# Minibinder variants against a Bacillales oxidoreductase domain protein

The target was an oxidoreductase molybdopterin binding domain-containing protein from Bacillales.

Target sequence: MNDVILITGAVTYQINLDPTVWIFDDRKREMSQWFPGVEGWGMQLGPFLENAQPDPKATHVICHQSTGNKVTISMDQARSAILRFSRDGKPIRPDGPALLYLADGSNVDQPIGYLTRLEVICAEKPLDDPK

Starting binder sequence: SNEIKRFSVVLYFEDPATGQRVIALTLTGLSSERMVERILERRIRFAVREQGDNPRYARASISSEGRDYAMSYDERTERVRLRELN

Co-folded model of the target and the binder:
């Protein structure tokens, strides 16, 4: 299983997100602090994304999944996203290594899983809604 | 040694030929220098073996409570040692 999620694309620095060490990170918070009823530990994506120094013109992030699928979110959504990395006291499998929750709670029932790469892009016009 | 340490760690690989930098690990809040060493060892081993990174280009920014630390990495033993800087 690939335990690393890459931040790539329109960034100055590629970032490896390594959820396997986040249990030791004092920035982790219980998911229930953001989403009542959601169990486990989470980490905010925004600080990692800002460390990558995204292009000021960046508009979206493409969430690449190990399934071959892609889910596109806005930069604002990415900056406020929460990455759940623990479920039932264990690493998340098979849909891990982290699950991406939008801050407004709109995808709590189906968070974005199977993450392999978060690709920052500068789209010239709005992308169509995913089907 | 008589205060609670809180390490902040950034591990990166910087290719001197291209200047390209990959941030391989960011971690904060560890209170054990030994645990920092063990995590860095595991992360460098993964980067070298699975991602093809060059261990000679491994660099780290490590601090705790205003004190900076240098990292050394021994390629033969795959061990990390921290040394507090002045």

All structures and binding outcomes here were computed, not measured.

## The second strand and its surroundings

The first variant carried I23S. On the binder's second strand, I23 lay against target Y13 and I15 and made backbone hydrogen bonds with target Q14 and N16. The variant was predicted to bind far more loosely than the start, which remained the running best. It could not be placed reliably. Small, polar serine probably removed hydrophobic support for the strand pairing.

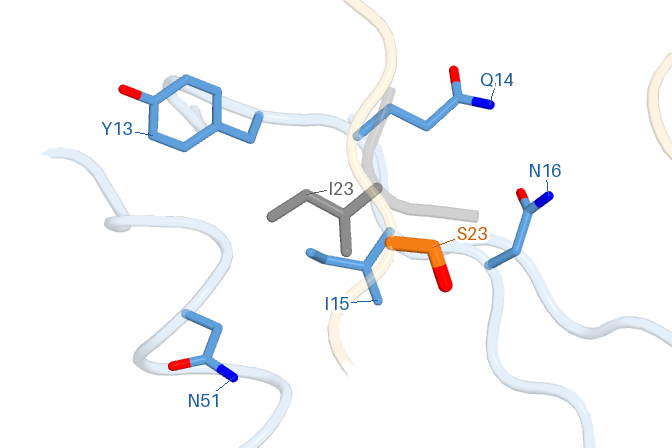
I23S overlaid on the earlier pose, with the old side chain gray, the new one orange and target Y13, Q14, I15 and N16 blue. In every panel, a dashed line is a polar contact in that particular model; the text follows the consensus of the predictions, so the two can differ.

L27F/S61R changed binder L27, which touched target V21 and D25, and S61, a third-strand residue without lasting target contact. The pair appeared to boost predicted binding greatly and became the running best. Binder F27 met target F24 as binder L30 lost that packing, and binder R21 gained a backbone hydrogen bond with target Q14. Binder R61 found no steady partner, but neither edit could be credited alone.

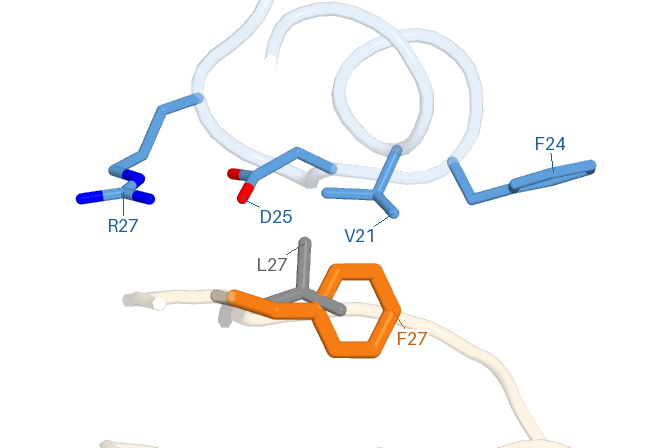
L27F beside target V21, F24, D25 and R27.

R6N/R42P replaced binder R6, a first-strand residue salt-bridged to target D26, and R42, a helix residue hydrogen-bonded to target T20. Modelled affinity fell far below the running best, and no dependable pose emerged. Asparagine lacks the charge for a salt bridge and proline tends to disrupt helices, so either could have been responsible.

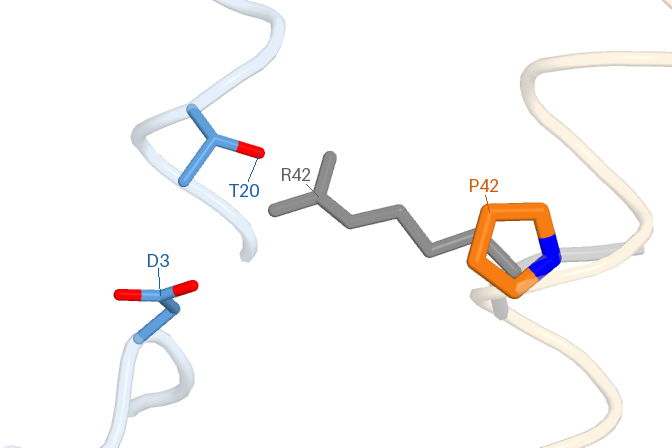
R42P overlaid on the earlier pose, near target D3 and T20.

## The helix and the neighbouring strand

In A24L/F46R, the original strand residue A24 had grazed target N16, while helix residue F46 had rested on target V4. Predicted binding moved sharply downward. Binder L24 only brushed the target, and R46 touched target M1 and formed a salt bridge with target D3. Packing against target Y13 and F24 was reduced, suggesting a disturbance along the strand.

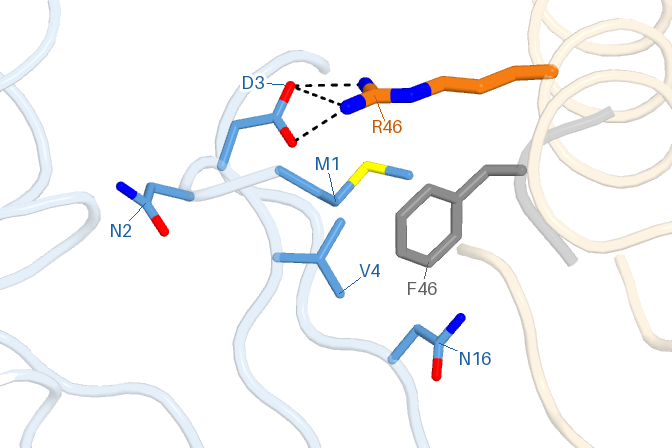
F46R, from A24L/F46R, with target M1, D3 and V4.

F46R was then made alone, removing the same ring from target V4. The prediction was a steep decline from the running best. Binder R46 again paired with target D3, but binder I39 and R43 lost their packing against target V21 and D18, and binder R21 lost its backbone bond. In this background, the salt bridge apparently could not replace the ring's help in seating the helix.

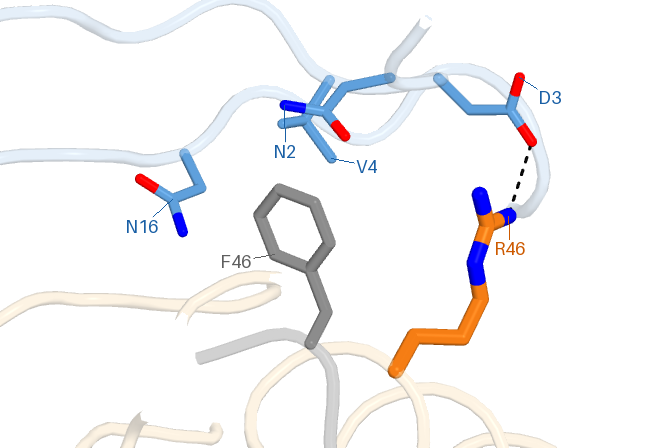
F46R near target N2, D3, V4 and N16.

L25F/L30I altered two lightly engaged strand residues: binder L25 skimmed target D18 and V21, and binder L30 skimmed target F24 and D26. This sequence was predicted to bind far more loosely than the running best. With no trustworthy pose, contacts could not explain why, although phenylalanine may have been too bulky.

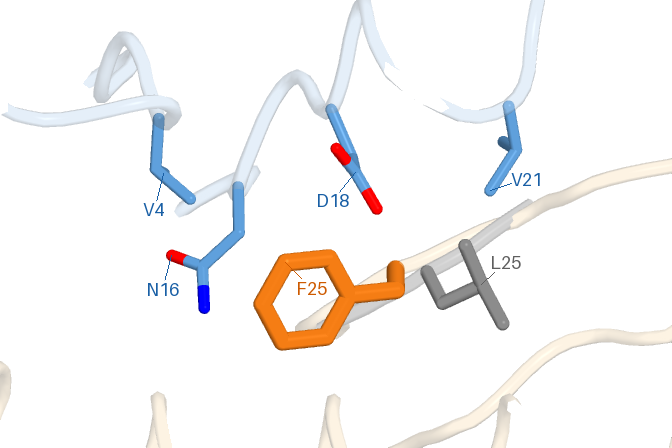
L25F overlaid on the earlier pose, among target V4, N16, D18 and V21.

R21M/F46E replaced binder R21, which touched target Y13 and bonded to the backbone of target Q14, along with F46, the partner of target V4. The pair appeared to compromise predicted binding severely. Binder M21 kept the packing but lost the bond, E46 hardly reached target V4, and binder R43 lost its salt bridge to target D18. Glutamate may have been unwelcome near acidic target D3 and D18, though its effect was not isolated.

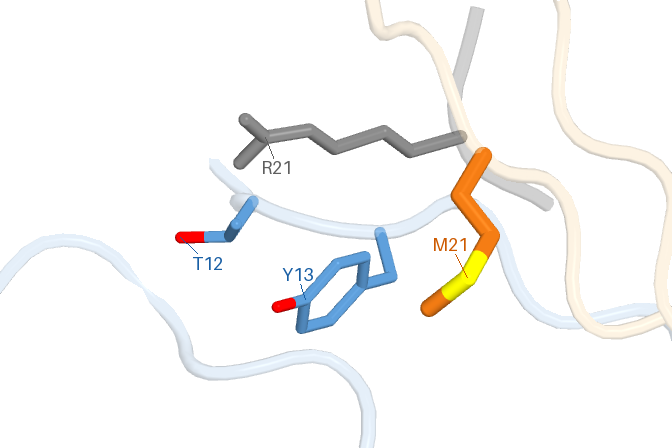
R21M beside target T12 and Y13.

## Charged and hydrophobic contacts across the interface

T26E/S31I changed two positions on the second strand. Binder T26 had made glancing contacts with target D25, R27, F48 and N51, while binder S31 had no steady partner. Modelled affinity was higher than before, and this variant became the running best. Binder E26 formed a salt bridge with target R27, and binder I31 and I39 took over from F27 against target F24. Charge pairing and hydrophobic cover were both plausible contributors, but their shares were unknown.

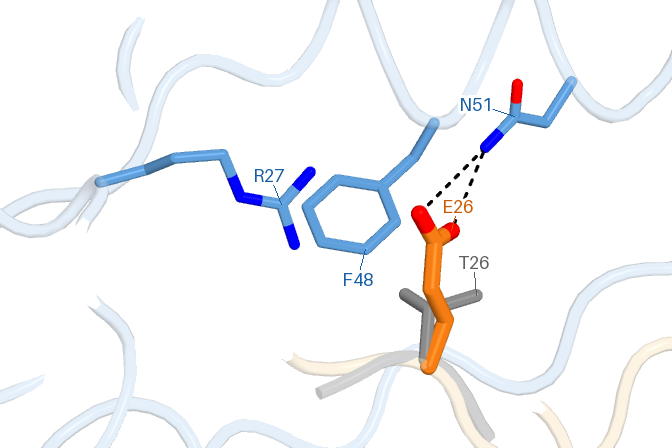
T26E with target R27, F48 and N51.

R43L replaced a helix arginine that both lay against target D18 and formed a salt bridge with it. Predicted binding moved in neither direction appreciably, and the edit was not kept. Binder L43 still touched target D18, suggesting that the charge was dispensable here, although shifted contacts around binder F27 may have compensated.

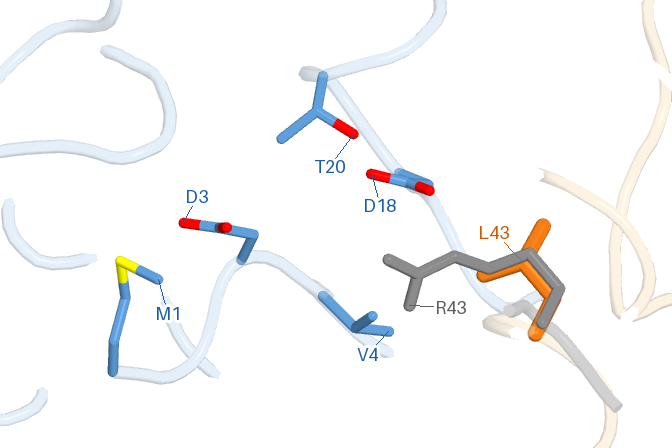
R43L near target V4, D18 and T20.

I23V/R43K shortened binder I23, which touched target Y13 and I15, and exchanged the arginine paired with target D18. The computed result was a decline from the running best. Binder K43 preserved the salt bridge, while V23 kept its backbone bonds and its contact with target I15 but lost target Y13. Binder E26 also lost its salt bridge. Since position 43 had tolerated leucine, valine was the likelier cause, though it was not tested alone.

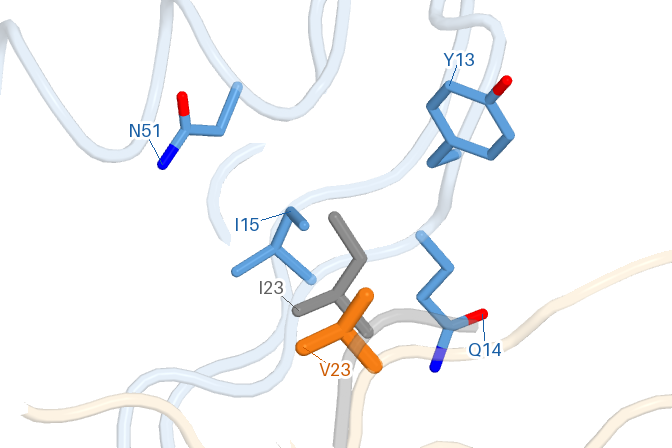
I23V beside target Y13, Q14 and I15.

V22Y/I31Y put tyrosines where binder V22 had touched target Q14 and binder I31 had touched target F24. The sequence was predicted to bind far more loosely than the running best, and its placement was uncertain. Either large ring might have crowded a site that suited a compact, branched side chain.

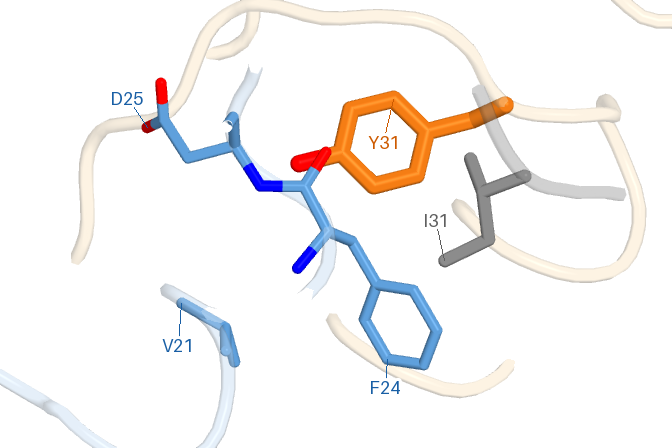
I31Y with target V21, F24 and D25.

F46R was tried again, now alongside binder E26 and I31, with the original ring still resting on target V4. This time it appeared neutral for predicted binding and was not carried forward. Binder R46 bridged to target D3, binder F27 gained contacts with target F24 and D25, and binder E26 lost its salt bridge. The cost of this edit seemed to depend on the surrounding sequence, for reasons the contacts did not settle.

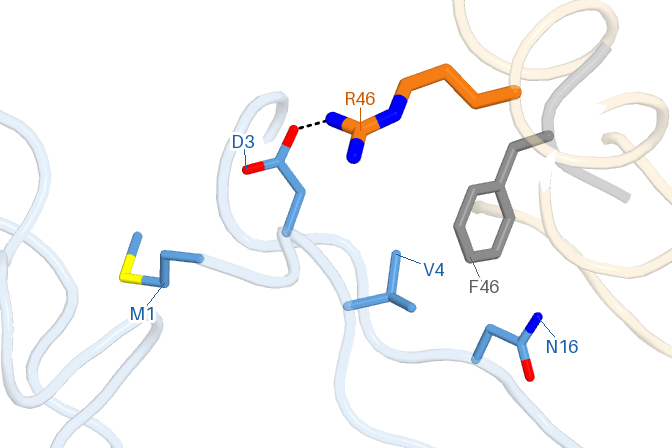
F46R among target M1, D3, V4 and N16.

## Around target F24, L6 and Q14

F27L restored the starting leucine where binder F27 was now packed only against target V21. Modelled affinity rose, making this the running best. Binder L27 reached target V21, F24 and D25, while binder Q51 gained packing against target L6 and a hydrogen bond to target Q14. Leucine may have fitted better once binder I31 also covered target F24. Alternatively, the earlier gain from L27F/S61R may have owed more to S61R than the contacts suggested.

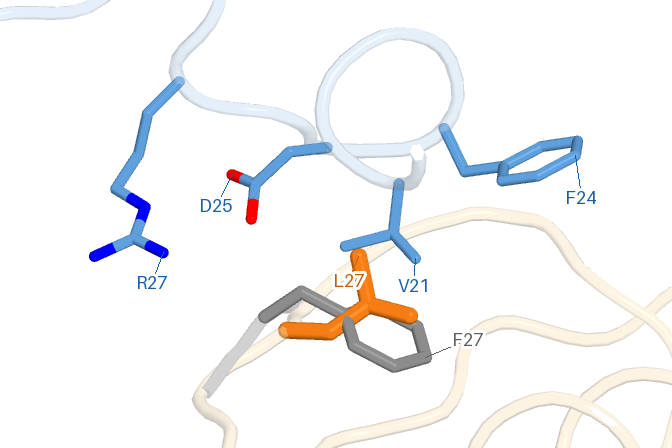
F27L beside target V21, F24, D25 and R27.

L27I/L30Y changed that same leucine and binder L30, which only grazed target F24 and D26. Predicted binding moved downward from the running best. Binder I27 retained target V21 and D25 but lost target F24, and binder Y30 remained peripheral. Isoleucine branches closer to the backbone and may have fitted less well, although the tyrosine could also have contributed.

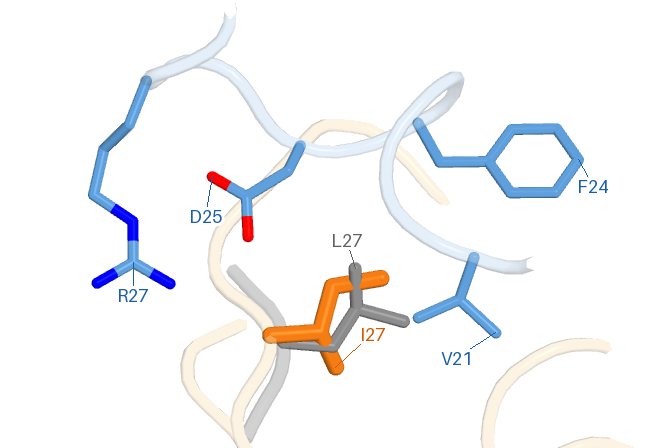
L27I near target V21, F24 and D25.

F46R/G66D replaced binder F46, now against target V4 and L6, and G66, a loop residue without steady target contact. The prediction was a large decline from the running best. Binder R46 and R42 both paired with target D3, but binder Q51 lost target L6 and binder R21 lost its backbone bond. Binder D66 made no lasting contact. Lost hydrophobic packing was a plausible cause, as was strain from replacing a flexible glycine.

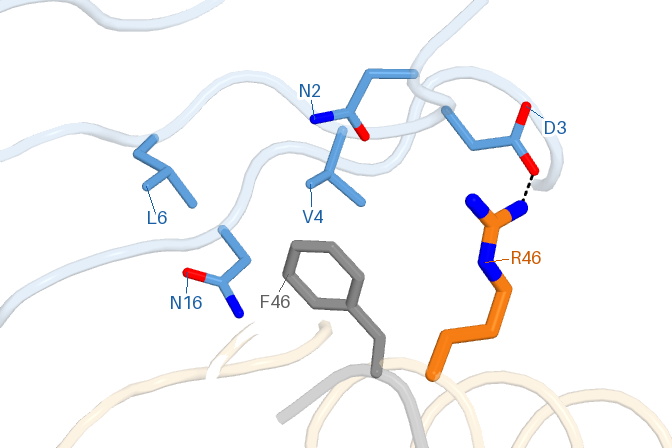
F46R, from F46R/G66D, with target D3, V4 and L6.

V22S changed the strand valine that lay against target Q14. The sequence was predicted to bind more loosely than the running best. Binder S22 kept that contact, but binder Q51 left target L6 and Q14 for a hydrogen bond with target N16. Valine favors strand geometry and may have steadied this region better than serine.

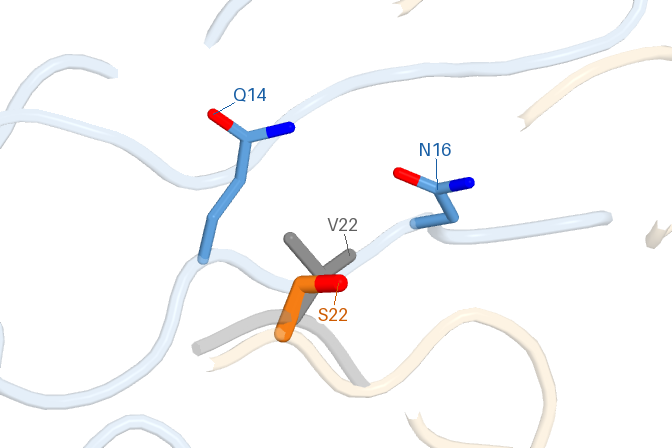
V22S beside target Q14 and N16.

## The whole interface

The best design was the F27L variant, which differed from the start by T26E/S31I/S61R. It ranked far above the start in predicted binding, with a confidently modelled interface.

Final binder sequence: SNEIKRFSVVLYFEDPATGQRVIALELTGLISERMVERILERRIRFAVREQGDNPRYARARISSEGRDYAMSYDERTERVRLRELN

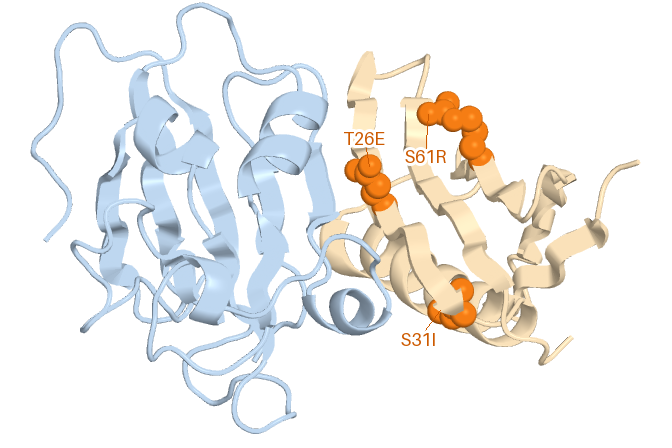
The final complex, with the target pale blue, the binder pale orange and side chains that differ from the start as orange spheres.

The predictions favored a binder strand held by backbone hydrogen bonds, from binder R21 and I23 to target Q14 and N16, and from binder T28 to target D25 and D26. Along it they favored branched hydrophobic side chains: V22 against target Q14, I23 against target Y13 and I15, and L27 and I31 around target F24. Complementary charges accompanied these, with binder E26 facing target R27 and binder R6 facing target D26. Binder R61 was retained without an evident interface role.

On the binder's helix, the predictions favored aromatic F46 against target V4 and L6, supported by I39 against target V21 and Q51 bonding to target Q14. Binder position 43 accepted arginine or leucine. The clearest choices to avoid were serine at binder positions 22 and 23, while a charge at 46 was neutral at best and usually accompanied a large predicted loss. Proline at 42 and aromatic rings at 22, 25, 30 or 31 also warranted caution, though each was tested only alongside another edit.